User: A phenylalanine at the very start of the Papilio ommochrome-binding protein sequence lies against this 63-residue minibinder. What surrounds it?

Target, possibly one domain of the protein: MFYKDGLYYSTYPKEEAYFFKDGVYNRIEELKDTRAMLIALDDNKNIYFSNSSGLFKYNKSNKEILTLGVDVVNGMNSDANGKLYFTSPNGIFRINDKLNTIERLVTLENVYGAAIEKDGSVLCGTDEGIIRFKKSDKCKL

Starting binder: SPSLEEKVKIIKELAKVDPEGAFNVYFQLAQQNRAYSKDFSEEIRKIFKDLFKELLREEEKSQ

Modelled complex:
């Protein structure tokens, strides 16, 4: 994930988590042994990661890992307001960082990637091309 | 969020010190942009293909 203070990434196949800034990369010790594959931060610098077991949040206050109850994450990113969203095989979801809950934005199969636009529209990448969901259309599903 | 050009610069700098990590980041970025459209995926593939071929050649020569 490209974040304002650097690049958060993992290495395949070893699945070690790193932070890269100013020509230097370092292991993220908070994510040691998590086998993190995808890494994201929200605007409050809460660390979220996925692995083969699902989606998780790292709590810096108590150094504990919270499961968010999601089986598969295909991609994860932040919108213009710093709020996180992710894609799974059956839809696009938002992470509520205050309640630690998951909200479905779009029901759609075979989603590889998504972007949330400034107006709240959701762009979805599929096998058939880009599908745009306007904010009003999301409320039906 | 950085522009695509800024992301390319960051990946290129990472490739100098962690080429395997840079390839993994490029692959994830290409997959995300493939999901937008064929045209976006092809454009991104061209940009990174030439960069990684050149970097891989330099690594082989220096070894």
């Amino acid at each position: 994930m490209f974040y304002k203070d650097g690049l958060y990434y993992s290495t395949y196949p070893k699945e070690e988590a790193y932070f890269f800034k100013d020509g230097v990369y370092n292991r993220i010790e908070e994510l040691k042994d998590t086998r993190a594959m995808l890494i994201a931060l929200d605007d409050n610098k809460n660390i979220y990661f996925s692995n083969s077991s699902g989606l998780f949040k790292y709590n810096k206050s108590n150094k504990e890992i919270l499961t968010l109850g999601v089986d598969v994450v295909n991609g994860m990113n932040s919108d213009a307001n710093g709020k996180l969203y992710f894609t799974s095989p059956n839809g696009i979801f938002r992470i509520n960082d205050k309640l630690n809950t998951i909200e479905r934005l779009v029901t759609l199969e075979n989603v590889y990637g998504a972007a949330i636009e400034k107006d709240g529209s959701v762009l979805c990448g599929t096998d058939e091309g880009i599908i745009r969901f306007k904010k009003s259309d999301k409320c039906k599903l | 969020s950085p522009s695509l050009e800024e992301k390319v610069k960051i990946i290129k700098e990472l490739a100098k010190v962690d080429p395997e990590g840079a390839f993994n980041v490029y692959f994830q970025l290409a997959q995300q942009n493939r999901a937008y459209s064929k045209d976006f995926s092809e454009e991104i593939r061209k940009i990174f293909k030439d960069l990684f071929k050149e970097l891989l050649r330099e690594e082989e020569k220096s070894q």

Model: That residue, target Phe2, meets binder Pro2, Lys7, Ile10, Ile11 and Val25. Nearby, binder Leu14 rests on target Tyr9 and Phe20. All structures and binding effects here are computed estimates that only experiments could confirm.

User: What comes of changing the binder's leucine 14 to tyrosine, alanine 35 to threonine and tyrosine 36 to isoleucine?

Model: This step underperforms the start in silico, and no reliable pose emerges. Tyrosine may crowd the space Leu14 fills, while Tyr36's ring no longer covers target Ala115, Leu123 and Ile130.

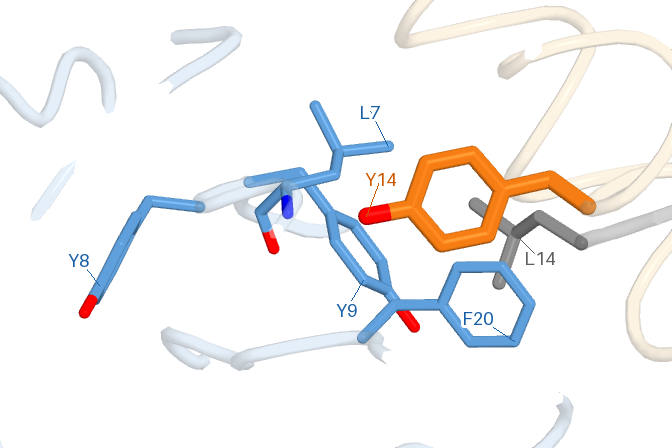
Leucine 14 to tyrosine, overlaid on the earlier pose near target Tyr9 and Phe20, with the old side chain gray, the new orange and target residues blue. Throughout, dashed lines are the polar contacts of just the one model drawn; a bond that most other predictions lack is treated as absent in the text.

User: What about asparagine 24 to serine and alanine 35 to glutamate?

Model: The pair outperforms the start by a wide margin in silico and becomes the best design so far. In helix 2, Ser24 keeps the hydrogen bond to target Ser10's backbone and adds contact with Thr11. In helix 3, Ala35 only grazes the target, whereas the longer Glu35 reaches target Tyr112 and hydrogen-bonds to Gly113's backbone. Either could account for the gain.

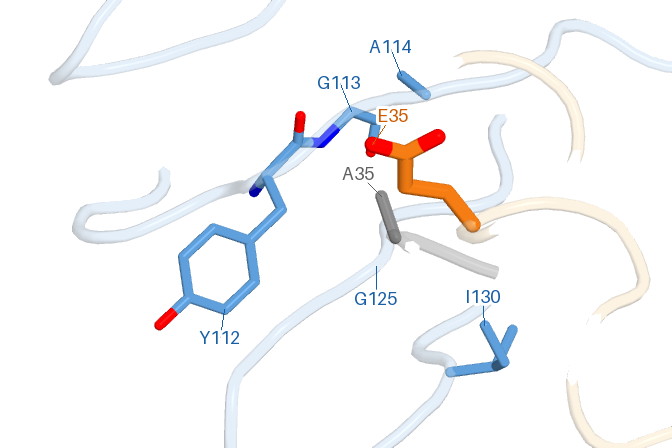
Alanine 35 to glutamate, beside target Tyr112 and Gly113.

User: And isoleucine 11 to threonine, glutamine 28 to proline and phenylalanine 40 to leucine?

Model: In silico, they badly underperform the best design so far. The smaller Thr11 only brushes target Phe2, which Ile11 covers. Proline may distort helix 2, where binder Ser24 loses its hydrogen bond. Position 40 has no stable target contact either way.

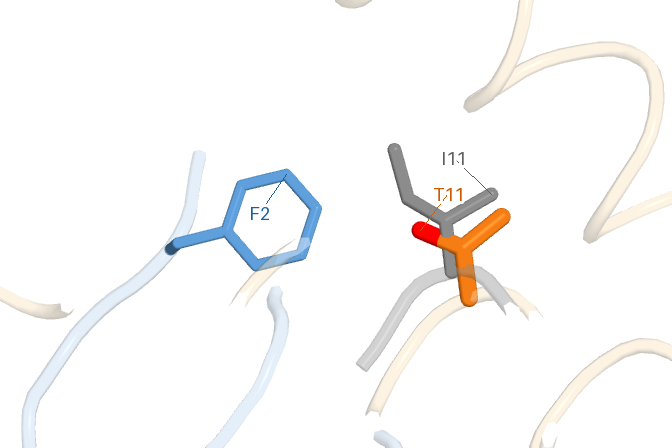
Isoleucine 11 to threonine, beside target Phe2.

User: Suppose we change proline 2 to glutamate, leucine 14 to lysine, aspartate 18 to alanine and arginine 34 to lysine?

Model: That set heavily underperforms in silico, leaving the pose uncertain. Charges replace nonpolar side chains against target Phe2, Tyr9 and Phe20. Alanine also cannot reproduce Asp18's hydrogen bond to target Tyr9 or its salt bridge to target Lys14.

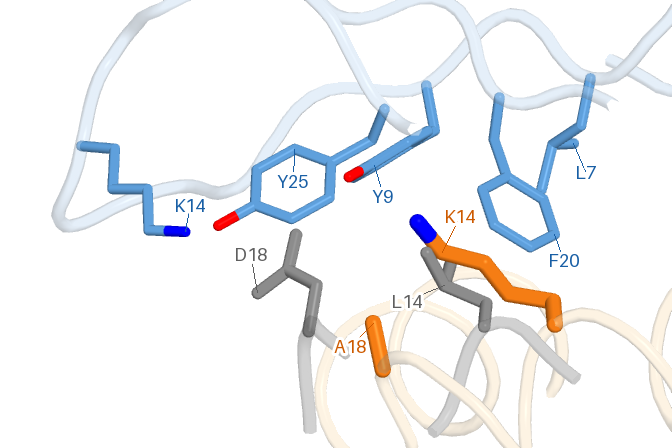
Leucine 14 to lysine and aspartate 18 to alanine, overlaid on the earlier pose near target Tyr9, Lys14 and Phe20.

User: How do glutamate 13 to phenylalanine, glycine 21 to methionine and arginine 34 to glycine fare?

Model: They underperform by a long way in silico, with no dependable placement. Binder Gly21 already skims target Tyr9 and Thr11, so methionine may lack room. A ring could likewise fit poorly where Glu13 meets target Phe20.

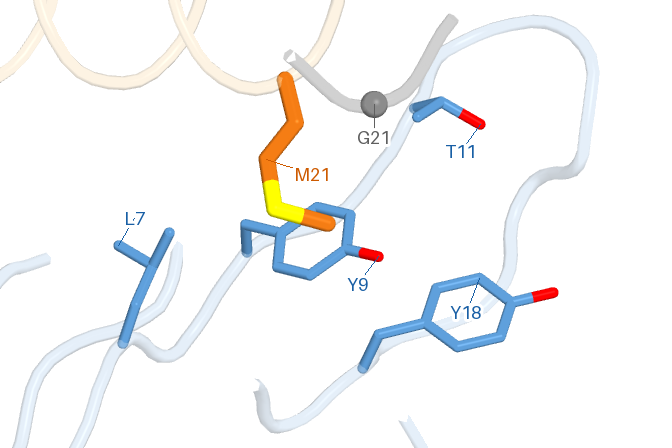
Glycine 21 to methionine, overlaid on the earlier pose near target Tyr9 and Thr11.

User: What of isoleucine 10 to phenylalanine with glutamate 13 to leucine?

Model: The result underperforms severely in silico, and docks differently. Ile10 lies on target Phe2, Leu7 and Phe20, and Glu13 on Phe20, but both replacements land on target Leu123 and Ile130. A bulkier, greasier helix 1 may suit the original site less well.

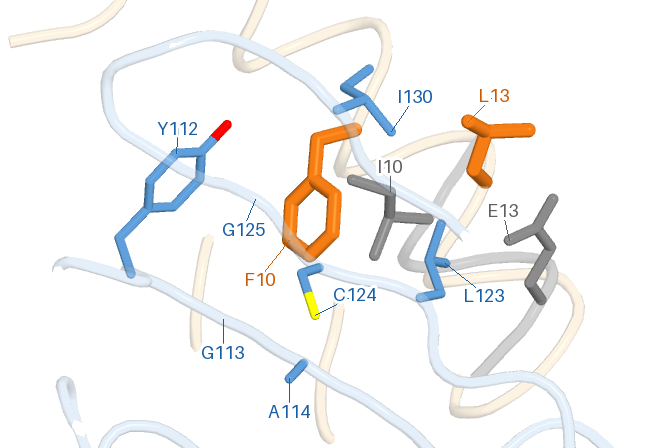
Isoleucine 10 to phenylalanine and glutamate 13 to leucine near target Tyr112, Leu123 and Ile130, with the old binder overlaid on the new pose.

User: Now take isoleucine 10 to threonine, leucine 14 to tyrosine, glutamate 20 to asparagine and valine 25 to asparagine.

Model: This step also underperforms sharply in silico and yields no trustworthy pose. Binder Ile10, Leu14 and Val25 form a nonpolar surface over target Phe2, Leu7, Tyr9 and Phe20. Polar groups there would probably shed water without finding replacement hydrogen bonds.

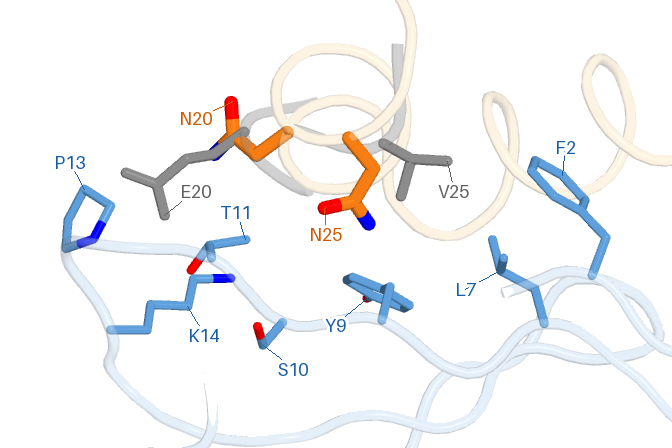
Valine 25 to asparagine and glutamate 20 to asparagine, overlaid on the earlier pose near target Phe2, Tyr9 and Thr11.

User: And serine 24 to isoleucine with tyrosine 36 to phenylalanine?

Model: Together they greatly underperform in silico, and the pose is unresolved. Branched isoleucine cannot hydrogen-bond to target Ser10's backbone and may crowd Thr11. Removing the hydroxyl from Tyr36, beside target Ala115 and Leu123, seems milder.

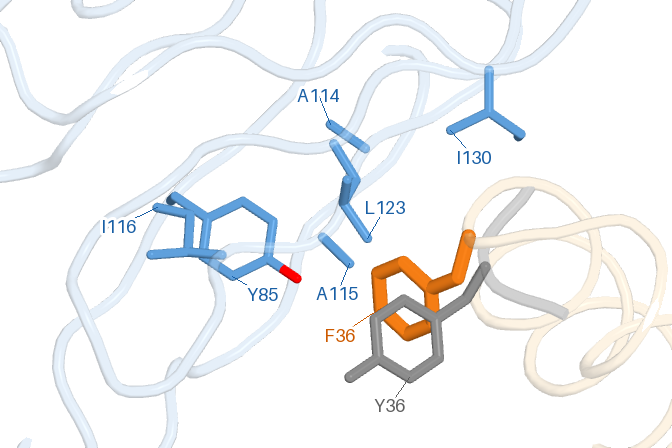
Tyrosine 36 to phenylalanine, overlaid on the earlier pose near target Ala115 and Leu123.

User: What happens with proline 2 to tyrosine, aspartate 18 to histidine and tyrosine 36 to phenylalanine?

Model: This combination outperforms the best design so far in silico and takes its place. Where Pro2 touches only target Phe2, Tyr2 adds Tyr3 and Lys4 and hydrogen-bonds to Tyr3's backbone. His18 gives up aspartate's salt bridge but keeps its contacts with target Tyr9 and Tyr25, including the Tyr9 hydrogen bond, and adds target Tyr18. Rings plausibly suit these aromatic neighbors.

Binder Ser24 now bonds to target Tyr12's backbone, and Phe36 moves onto target Ile130. Its presence here points to Ile24 as the previous step's likelier problem.

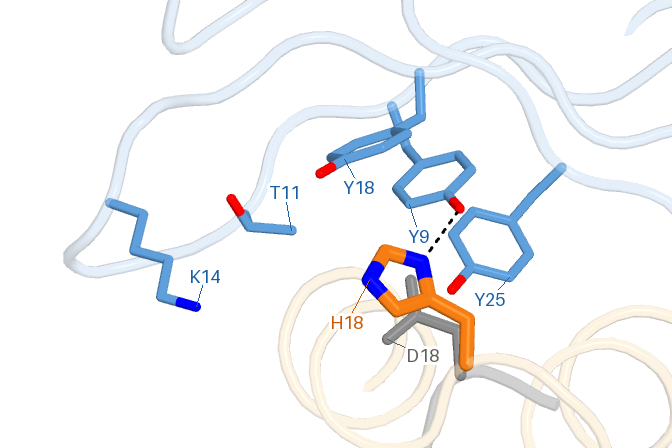
Aspartate 18 to histidine, among target Tyr9, Tyr18 and Tyr25.

User: How about glutamate 13 to asparagine, serine 24 to methionine and arginine 34 to isoleucine?

Model: These underperform the updated design in silico. Asn13 still touches target Phe20, and Ile34 trades target Tyr112 for Gly125 and Ile130. Met24 lies on target Thr11 and Tyr12 without serine's hydrogen bond, and binder Glu20 loses its salt bridge to target Lys14. Those polar losses may explain the decline.

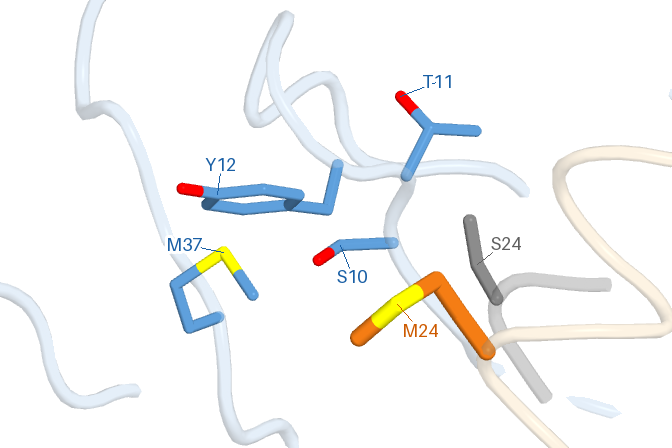
Serine 24 to methionine, beside target Thr11 and Tyr12.

User: And glutamate 35 to alanine with serine 62 to arginine?

Model: The variant holds level in silico, so the best design so far stays. Position 35 swaps contact with target Gly125 for Tyr112, and position 62 has no lasting contact. Glu35 appears dispensable by this stage.

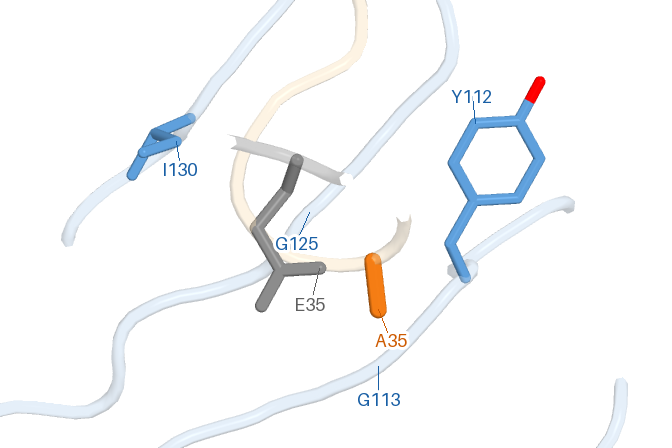
Glutamate 35 to alanine, near target Tyr112 and Gly125.

User: What follows from glutamate 13 to arginine, leucine 14 to phenylalanine and glutamine 28 to arginine?

Model: The design underperforms markedly in silico and has no credible pose. Another ring at position 14 may overfill the space by target Tyr9 and Phe20, though the arginines, near target Phe20 and Leu38, could also contribute.

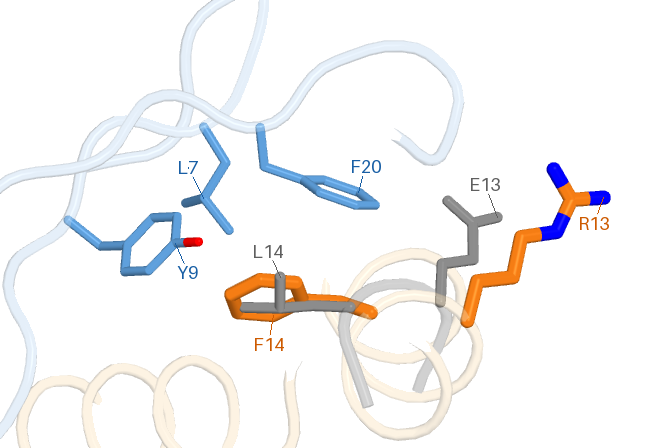
Leucine 14 to phenylalanine and glutamate 13 to arginine, near target Tyr9 and Phe20.

User: Consider leucine 14 to asparagine, glutamate 20 to methionine, arginine 34 to methionine and glutamate 35 to aspartate.

Model: In silico this underperforms, with a shifted pose. Asn14, close to leucine in size, fits against target Tyr9 and Phe20 and even hydrogen-bonds to Tyr9. But Met20 cannot keep the salt bridge to target Lys14, positions 34 and 35 largely let go, and binder Tyr2 loses its hydrogen bond. These losses may outweigh the new contacts.

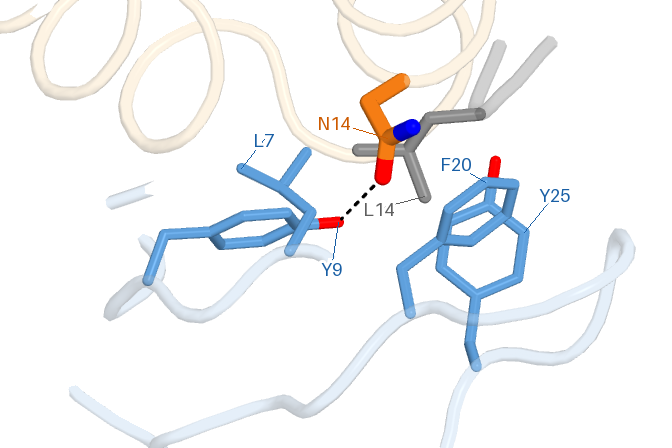
Leucine 14 to asparagine, among target Leu7, Tyr9, Phe20 and Tyr25.

User: What about aspartate 39 to leucine, isoleucine 44 to glutamate, lysine 46 to glutamine and serine 62 to arginine?

Model: The four outperform the best design so far in silico and are carried forward. Their own contacts do not explain why: only Arg62 reaches the target, faintly, at Lys14. The pose shifts, bringing binder Phe27 and Phe52 onto target Tyr12 and binder Leu29 onto target Phe2, so the effect may be indirect.

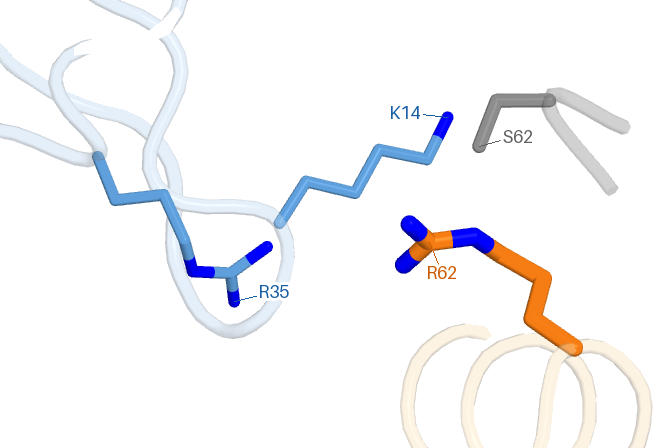
Serine 62 to arginine near target Lys14 and Arg35, with the old binder overlaid on the new pose.

User: And serine 24 to asparagine with phenylalanine 27 to methionine?

Model: That pair underperforms substantially in silico. Asn24 hydrogen-bonds to target Ser10 instead of Tyr12, Met27 loses phenylalanine's contact with target Tyr12, and binder Glu20's salt bridge breaks. The new hydrogen bonds apparently do not compensate.

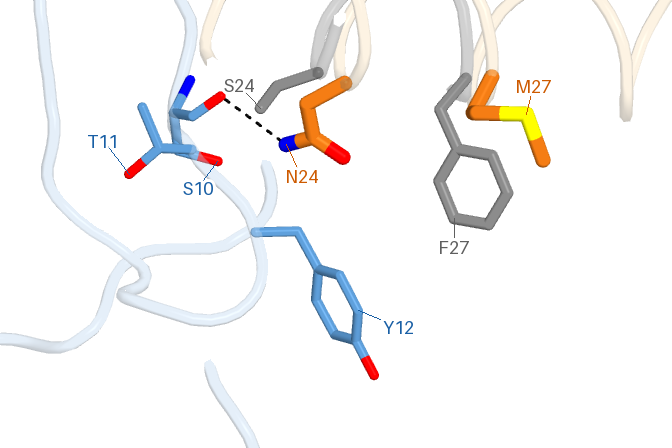
Serine 24 to asparagine and phenylalanine 27 to methionine, near target Ser10, Thr11 and Tyr12.

User: How do leucine 29 to isoleucine, leucine 55 to isoleucine and glutamate 59 to aspartate compare?

Model: They underperform in silico, for reasons the contacts leave unclear. Position 29 still meets target Phe2, position 59 still meets target Pro13, and Ile55 sits closer against Pro13 than leucine does. All three replacements are generally less favorable in helices, which might matter.

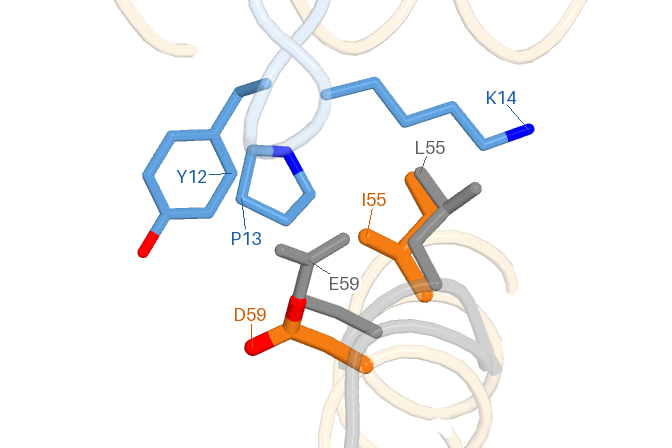
Glutamate 59 to aspartate and leucine 55 to isoleucine, near target Tyr12 and Pro13.

User: Which design comes out best overall?

Model: The one with binder Tyr2, His18, Ser24, Glu35, Phe36, Leu39, Glu44, Gln46 and Arg62. It far outperforms the start in silico, with a confidently predicted interface.

Final binder: SYSLEEKVKIIKELAKVHPEGAFSVYFQLAQQNREFSKLFSEEERQIFKDLFKELLREEEKRQ

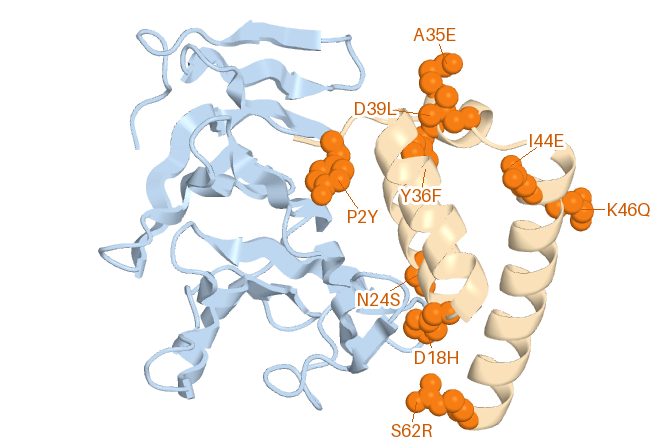
The final complex, with the target pale blue, the binder pale orange and side chains differing from the start as orange spheres.

User: What does this target want from a binder?

Model: The predictions favor nonpolar cover for target Phe2, Tyr9 and Phe20, supplied by binder Ile10, Leu14, Val25 and Leu29. Around it they favor rings: binder Tyr2 by target Phe2 and Tyr3, His18 among the target's tyrosines, and Phe27 and Phe52 on target Tyr12. They also favor a small hydrogen-bond donor at binder position 24 and an acid at 20, facing target Lys14.

Because changes come in groups, individual effects remain inferences. Still, the predictions argue against rings or charge at binder position 14, polar groups at 10 and 25, bulk at 21 and 24, and proline within helix 2.